The site on this nucleoside-triphosphatase poses an awkward chemical problem: it is built largely from loops and is rich in acidic side chains, with nonpolar residues scattered among them. A binder must compete with water for the carboxylates and exposed backbone while covering what hydrophobic surface there is. The structures and binding effects described here come from a prediction model, so they are plausible estimates rather than measurements.

Target sequence: MNIFLTGNVQVGKSTILNRFISSHPDLKIGGFKTLTNFDENRGIYRGVYIVPATKFEVDYSKHSHVGTRTHKRDAYPENFDLRGVEILNSPGDYDLILMDEIGFMETRALKFNRRVLEIPDSDVPVIGVVKPMMKGLPLDVKNHPDTTVLEVTVENREYVYLEFCELMENEVLG

Starting minibinder, 78 residues: PRLFRLFRDEDGRPRVRFPNGFSGPAPRWAVRLLERYGPGMTAAQERAVARLLRELLRARSLSERLAIRRRFRRVLRQ

In silico complex, binder last:
């Protein structure tokens, strides 16, 4: 069983996943996060970076800069296909694969999209965050037959956390 | 005679039974691994899986269950 959280921006989706992961330090986690870098000197968010799931900060690895979070909303699909695919192909005896976040920036990253859709068919469960879009990769991820989708709002986020933990402990990891 | 059997209870939840009648819940991840790799198991793999399923039913913590799950995958992946 794979579990994806969806919902509007800034409702705490990644916080739910990070709370669970932090409470289970024995988990071996593969996969990726997308993190933003805030430039304190310029007072703006500059870019979006793809990093291994075990990272808590942007590590500026080669090809990790996958887009911008400014008004331009640039995306760099070649870097998803290079660094993103490298991360998803990293060998390991993982308990879980994290995919935080699946959205629209990777739309033209064909290799990355293929790997994202292949991994849910594997014997390692996937947890992640997916944008509430009804097309493209986010729709394909949500429609996977072994995927459960939980919608997160400001009002329900604590309930969703408890439900997520119950599913993880009773159905996914058991 | 099989070293274990998978079945579903009255609520449709997967369970495992052993020849001595001992039984317990089978986690969904174990069922999926057996569906994926089970047709190709050797006799040695089947014995190892049966032992791991007994250990799983006795496990008291998530940490113990995760360790068993990793061994389960390694046995089945070859």
């Amino acid at each position: 069983m794979n579990i994806f959280l969806t919902g509007n921006v800034q409702v705490g989706k990644s916080t739910i996943l990070n709370r669970f992961i932090s409470s289970h330090p024995d988990l071996k986690i593969g996969g990726f996060k997308t993190l933003t870098n805030f430039d304190e000197n310029r007072g703006i968010y500059r870019g979006v970076y793809i990093v291994p799931a075990t990272k808590f900060e942007v590590d500026y690895s080669k090809h990790s800069h996958v887009g911008t979070r400014t008004h331009k909303r640039d995306a760099y699909p070649e870097n998803f296909d290079l660094r993103g695919v490298e991360i998803l192909n990293s060998p390991g005896d993982y308990d879980l694969i994290l995919m935080d976040e699946i959205g629209f920036m990777e739309t033209r990253a064909l290799k990355f999209n293929r790997r994202v859709l292949e991994i849910p068919d594997s014997d390692v469960p996937v947890i992640g965050v997916v944008k509430p879009m009804m097309k493209g990769l986010p729709l394909d991820v949500k429609n996977h037959p072994d995927t459960t989708v939980l919608e997160v709002t400001v009002e329900n986020r604590e309930y969703v956390y408890l439900e997520f933990c119950e599913l993880m402990e009773n159905e996914v990891l058991g | 005679p099989r070293l274990f059997r998978l079945f579903r209870d009255e609520d449709g939840r997967p369970r495992v039974r052993f020849p001595n009648g001992f039984s317990g819940p089978a986690p969904r991840w174990a069922v999926r691994l057996l569906e994926r790799y089970g047709p190709g198991m050797t006799a040695a793999q089947e014995r190892a899986v049966a032992r791991l399923l007994r250990e799983l039913l006795r496990a008291r913590s998530l940490s113990e269950r995760l360790a068993i799950r990793r061994r389960f995958r390694r046995v089945l992946r070859q």

Each trial mutates the parent sequence, the best-ranked binder at that point. Residues belong to the binder unless assigned to the target.

## Trial 1: R36K and R73Q

With R36K and R73Q, the binder ranks far lower than the parent sequence. R36, in helix 1, hydrogen-bonds to the backbone of target D121, while R73, in helix 3, forms a salt bridge with target D93 and a hydrogen bond to the backbone of target Y94. The variant cannot be placed reliably on the target. Lysine lacks arginine's broad hydrogen-bonding group and glutamine lacks its charge, so either change could be responsible.

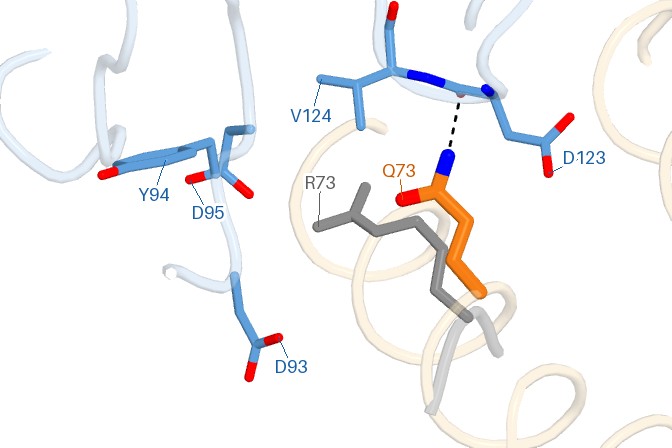
R73Q near target D93, Y94 and D95, with the old side chain in gray, the new one in orange and target residues in blue. Throughout, dashed lines are the polar contacts of just the one model drawn; the text counts only contacts that most of the models share.

## Trial 2: L33K and S63K

Predicted affinity is lower with L33K and S63K. In the parent sequence, L33 rests against target D123 and S63 hydrogen-bonds to target D26. Lysines might seem suited to these aspartates, but no dependable complex emerges, which suggests that extra positive charge does not simply substitute for a close fit.

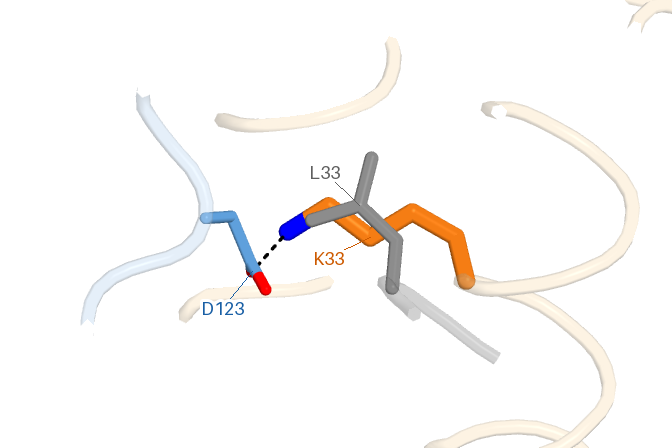
L33K beside target D123.

## Trial 3: R32Y and R65S

The variant carrying R32Y and R65S is predicted to bind worse. R32 forms a salt bridge with target D146, and R65 lies against the target's terminal G174 and bonds to its backbone. Serine is probably too short to do the same, although the new contacts are uncertain and the two effects cannot be separated.

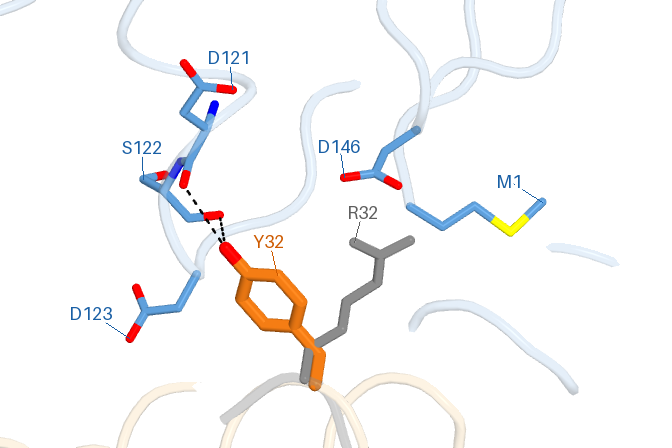
R32Y near target M1, S122 and D146.

## Trial 4: L62V and R73E

L62V combined with R73E ranks far lower. L62 only grazes target H24 and L173, whereas R73 pairs with target D93. The model finds no convincing binding mode. Repulsion between E73 and the target's aspartates is a likely cause, though the shorter valine may contribute.

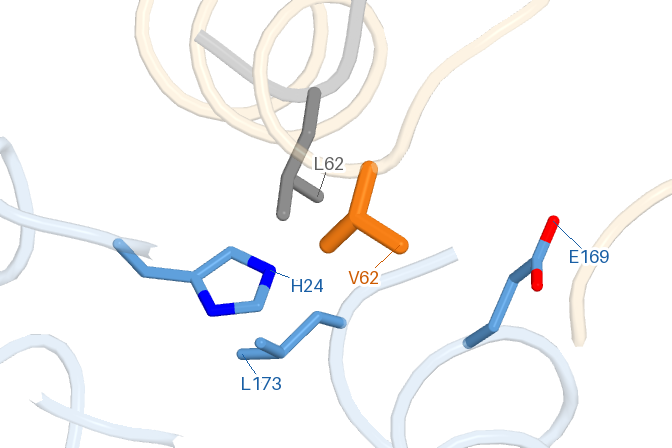
L62V near target H24, E169 and L173.

## Trial 5: W29L and R73H

W29L and R73H give a much lower predicted affinity. W29 covers target L173 and hydrogen-bonds to its backbone, and leucine is smaller and has no side-chain donor. Histidine, short and mostly neutral, is unlikely to reproduce the salt bridge from R73 to target D93. Both explanations are inferences, since the variant's placement is unresolved.

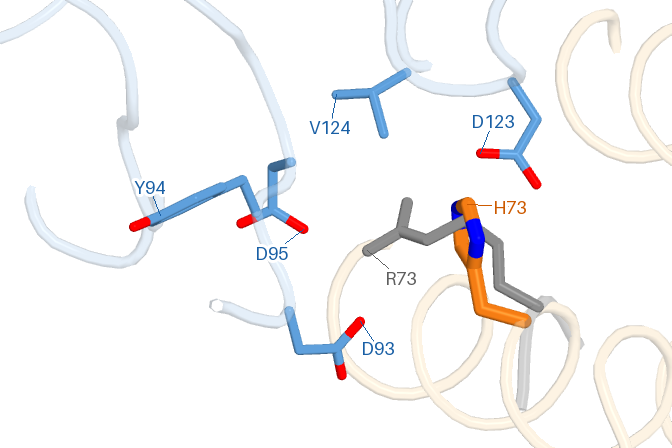
R73H laid onto the parent pose, near target D93, Y94 and D95.

## Trial 6: R28K and Y37H

R28K with Y37H ranks higher and becomes the parent sequence. K28 preserves the packing and salt bridge with target E171, and H37 keeps the hydrogen bond to target D123 while also packing against it. Nearby, R36 gains a salt bridge to target D123 as R77 loses its own, and also bonds to the backbone of target S122. A closer fit of helix 1 to this loop may explain the gain.

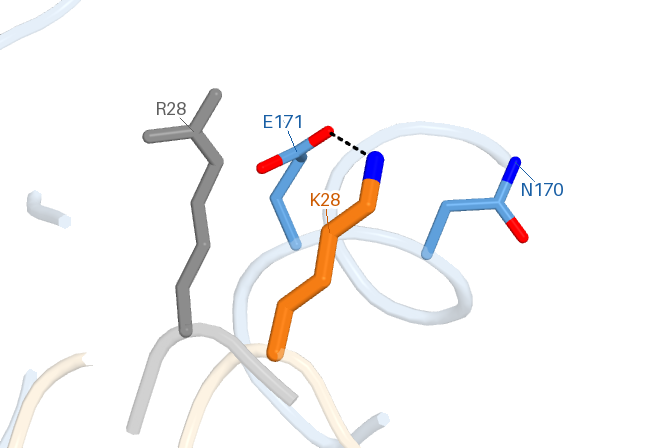
R28K beside target N170 and E171.

## Trial 7: F22E and H37Y

The ranking is essentially unchanged by F22E and H37Y, so the parent sequence stays. Position 22 makes no lasting target contact with either side chain. Y37 bonds to and packs against target D123 as H37 does, and the salt bridge to that aspartate passes from R36 back to R77. Position 37 thus appears to accept either polar ring.

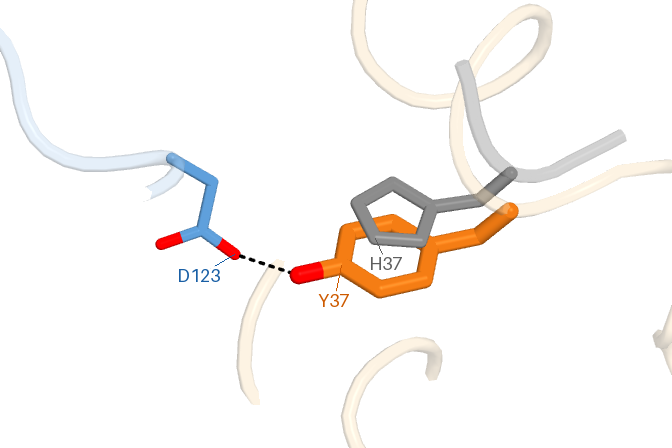
H37Y beside target D123.

## Trial 8: P27I and K28L

Introducing P27I and K28L lowers predicted affinity. The loop residue P27 sits against target G174, which I27 only brushes. L28 still touches target E171 but cannot form lysine's salt bridge, and L66 loses contact with target D26. The missing charge pair and the looser packing could each account for the decline.

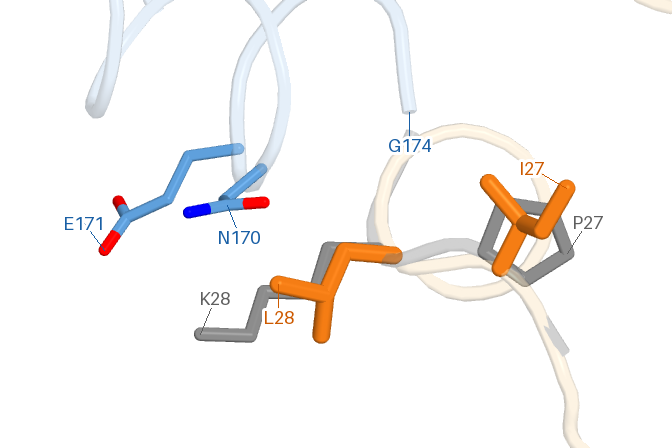
K28L and P27I near target N170, E171 and G174.

## Trial 9: K28A and L66R

A binder with K28A and L66R is predicted to bind far worse. Alanine cannot pair with target E171, and arginine replaces a leucine nestled against target D26, L27 and D95. No trustworthy complex is obtained, but position 66 may need a compact nonpolar side chain for target L27 despite the neighboring acids.

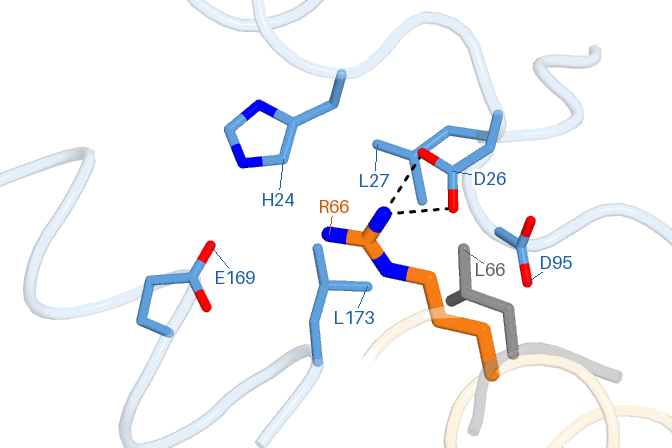
L66R among target D26, L27, D95 and L173.

## Trial 10: R70V and R73K

Together, R70V and R73K rank far below the parent sequence. R70 forms a salt bridge with target D95 and bonds to the backbone of target D26, while R73 bonds to that of target Y94. The variant has no well-defined position on the target. Valine would remove a close approach to the positive target K28, but losing the arginines' polar contacts apparently outweighs that relief, even with charge retained at 73.

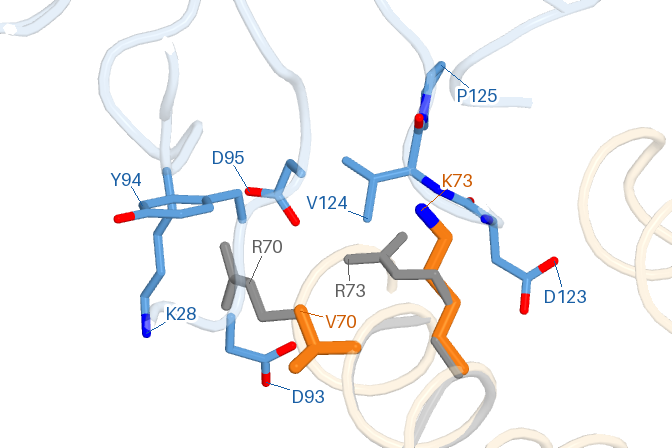
R73K and R70V laid onto the parent pose, near target K28, D93, Y94 and D95.

## Trial 11: L56A and L62F

Predicted affinity is far higher with L56A and L62F, and both mutations are carried forward. Where L62 merely skims target H24, F62 packs against target H24, E169, L173 and G174. W29 shifts its hydrogen bond from the backbone of target L173 to that of G174 and settles against target V172, and R65 gains packing with target G174. The contacts of R32 with target E171 and L66 with target D26 are lost.

Position 56 has no stable target contact before or after. The larger ring at 62, covering surface that leucine hardly reaches, is therefore the likelier explanation, but it is not tested alone.

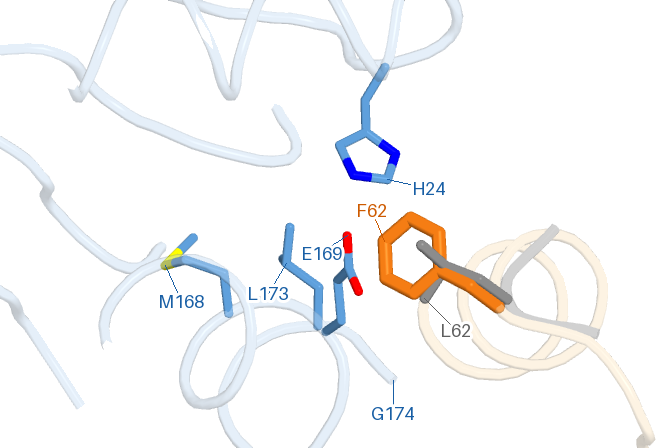
L62F with the old binder laid onto the new pose, near target H24, E169, L173 and G174.

## Trial 12: R32Y and R69H

R32Y and R69H yield a design that is predicted to bind better and is adopted as the parent sequence. Y32 trades the salt bridge with target D146 for packing against target M1 and D146 and a hydrogen bond to the backbone of target S122. R69 bonds to the backbone of target D123 and V172, whereas H69 bonds to that of target L173 and stays packed against it. R73 also gains a salt bridge with target D95 and contact with target D123.

R32Y also appears in the lower-ranked variant of trial 3, so the accompanying mutation or the background evidently matters.

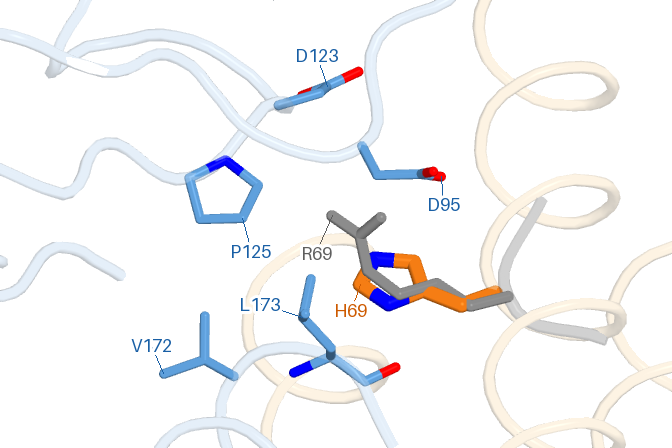
R69H near target D123, P125, V172 and L173.

## Trial 13: W29F and F62Q

The combination of W29F and F62Q ranks much lower. W29 and F62 both press against the target's C-terminal segment. Phenylalanine lacks tryptophan's ring NH for bonding to target G174, and glutamine replaces a flat nonpolar face with a flexible amide. The hold on this segment probably weakens, although the model cannot dock the variant with confidence.

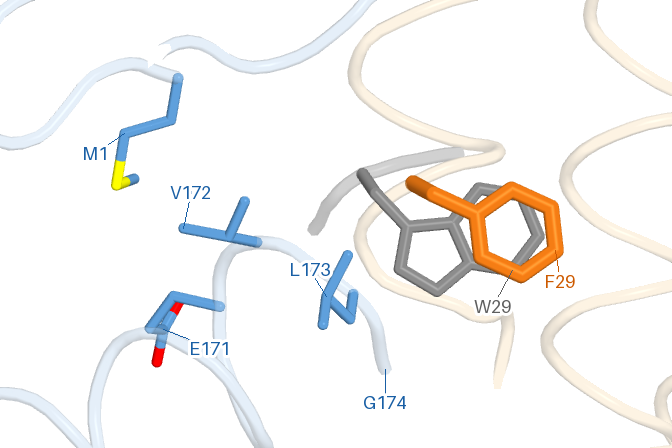
W29F near target E171, V172, L173 and G174.

## Trial 14: R36Q and H69F

With R36Q and H69F, the design is predicted to bind much worse. Glutamine cannot keep the salt bridge from R36 to target D123, and a phenyl ring cannot hydrogen-bond to the backbone of target L173 as H69 can. The new geometry is unreliable, but lost polar pairing at either position is a reasonable explanation.

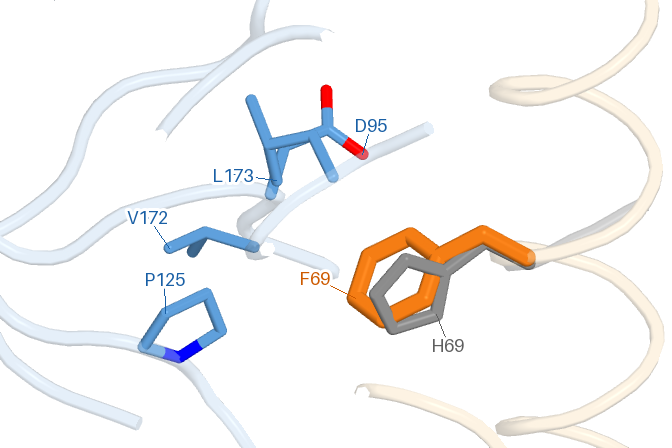
H69F near target D95, P125, V172 and L173.

## Trial 15: W29M and R36L

W29M and R36L leave predicted affinity far lower. W29 covers target V172 and G174, and R36 engages target D121, S122 and D123. No credible complex results, perhaps because the replacements offer nonpolar bulk without the side-chain hydrogen bonds or the charge.

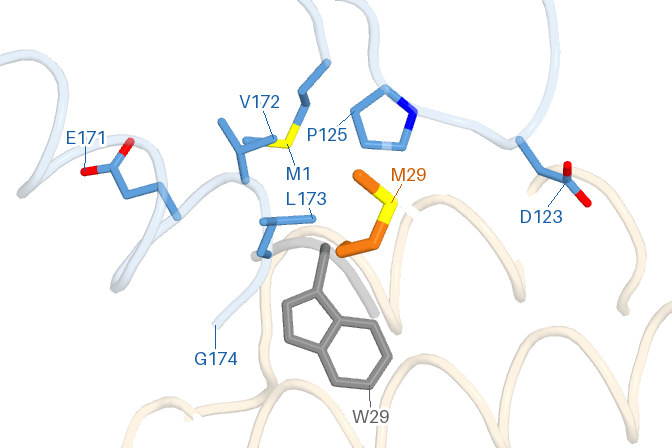
W29M near target E171, V172, L173 and G174.

## The best-ranked design and what the target favors

The design from trial 12 is the best overall and ranks far higher than the start. It carries R28K, R32Y, Y37H, L56A, L62F and R69H.

Final sequence: PRLFRLFRDEDGRPRVRFPNGFSGPAPKWAVYLLERHGPGMTAAQERAVARLLREALRARSFSERLAIHRRFRRVLRQ

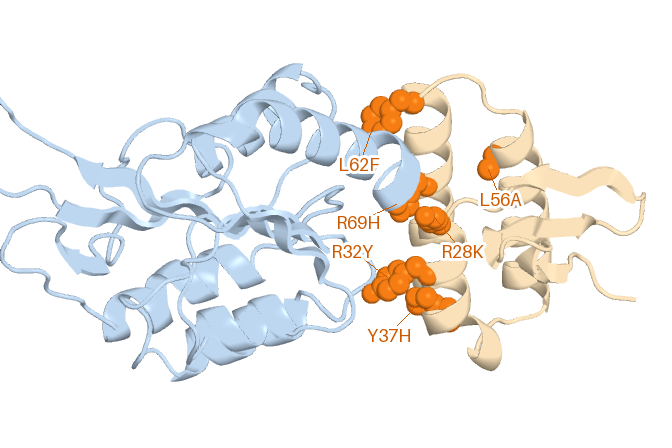
The final complex, with the target in pale blue, the binder in pale orange and side chains that differ from the start as orange spheres.

The predictions favor a binder that surrounds the target's C-terminal segment with rings: phenylalanine at 62 for packing, and tryptophan at 29 and histidine at 69 for packing combined with hydrogen bonds to the backbone. Beside them, a positive residue at 28 pairs with target E171, R65 reaches target E169 and G174, and L66 covers target L27.

At the acidic loops, the predictions favor arginines, which can engage carboxylate and backbone together. R36 serves target D121 to D123, supported by Y32, L33 and histidine or tyrosine at 37. R70 and R73 meet target D95, while R74 and R77, which are never varied, meet target D93.

Every variant that replaces W29, R36 or R73 ranks far lower, even when the substitution is conservative. The predictions also disfavor variants that remove the charge at 28 or 70, add charge at 33, 63 or 66, shorten R65, or give up the ring at 62 or hydrogen bonding at 69. Because the mutations come in pairs, each of these single-position preferences remains an inference.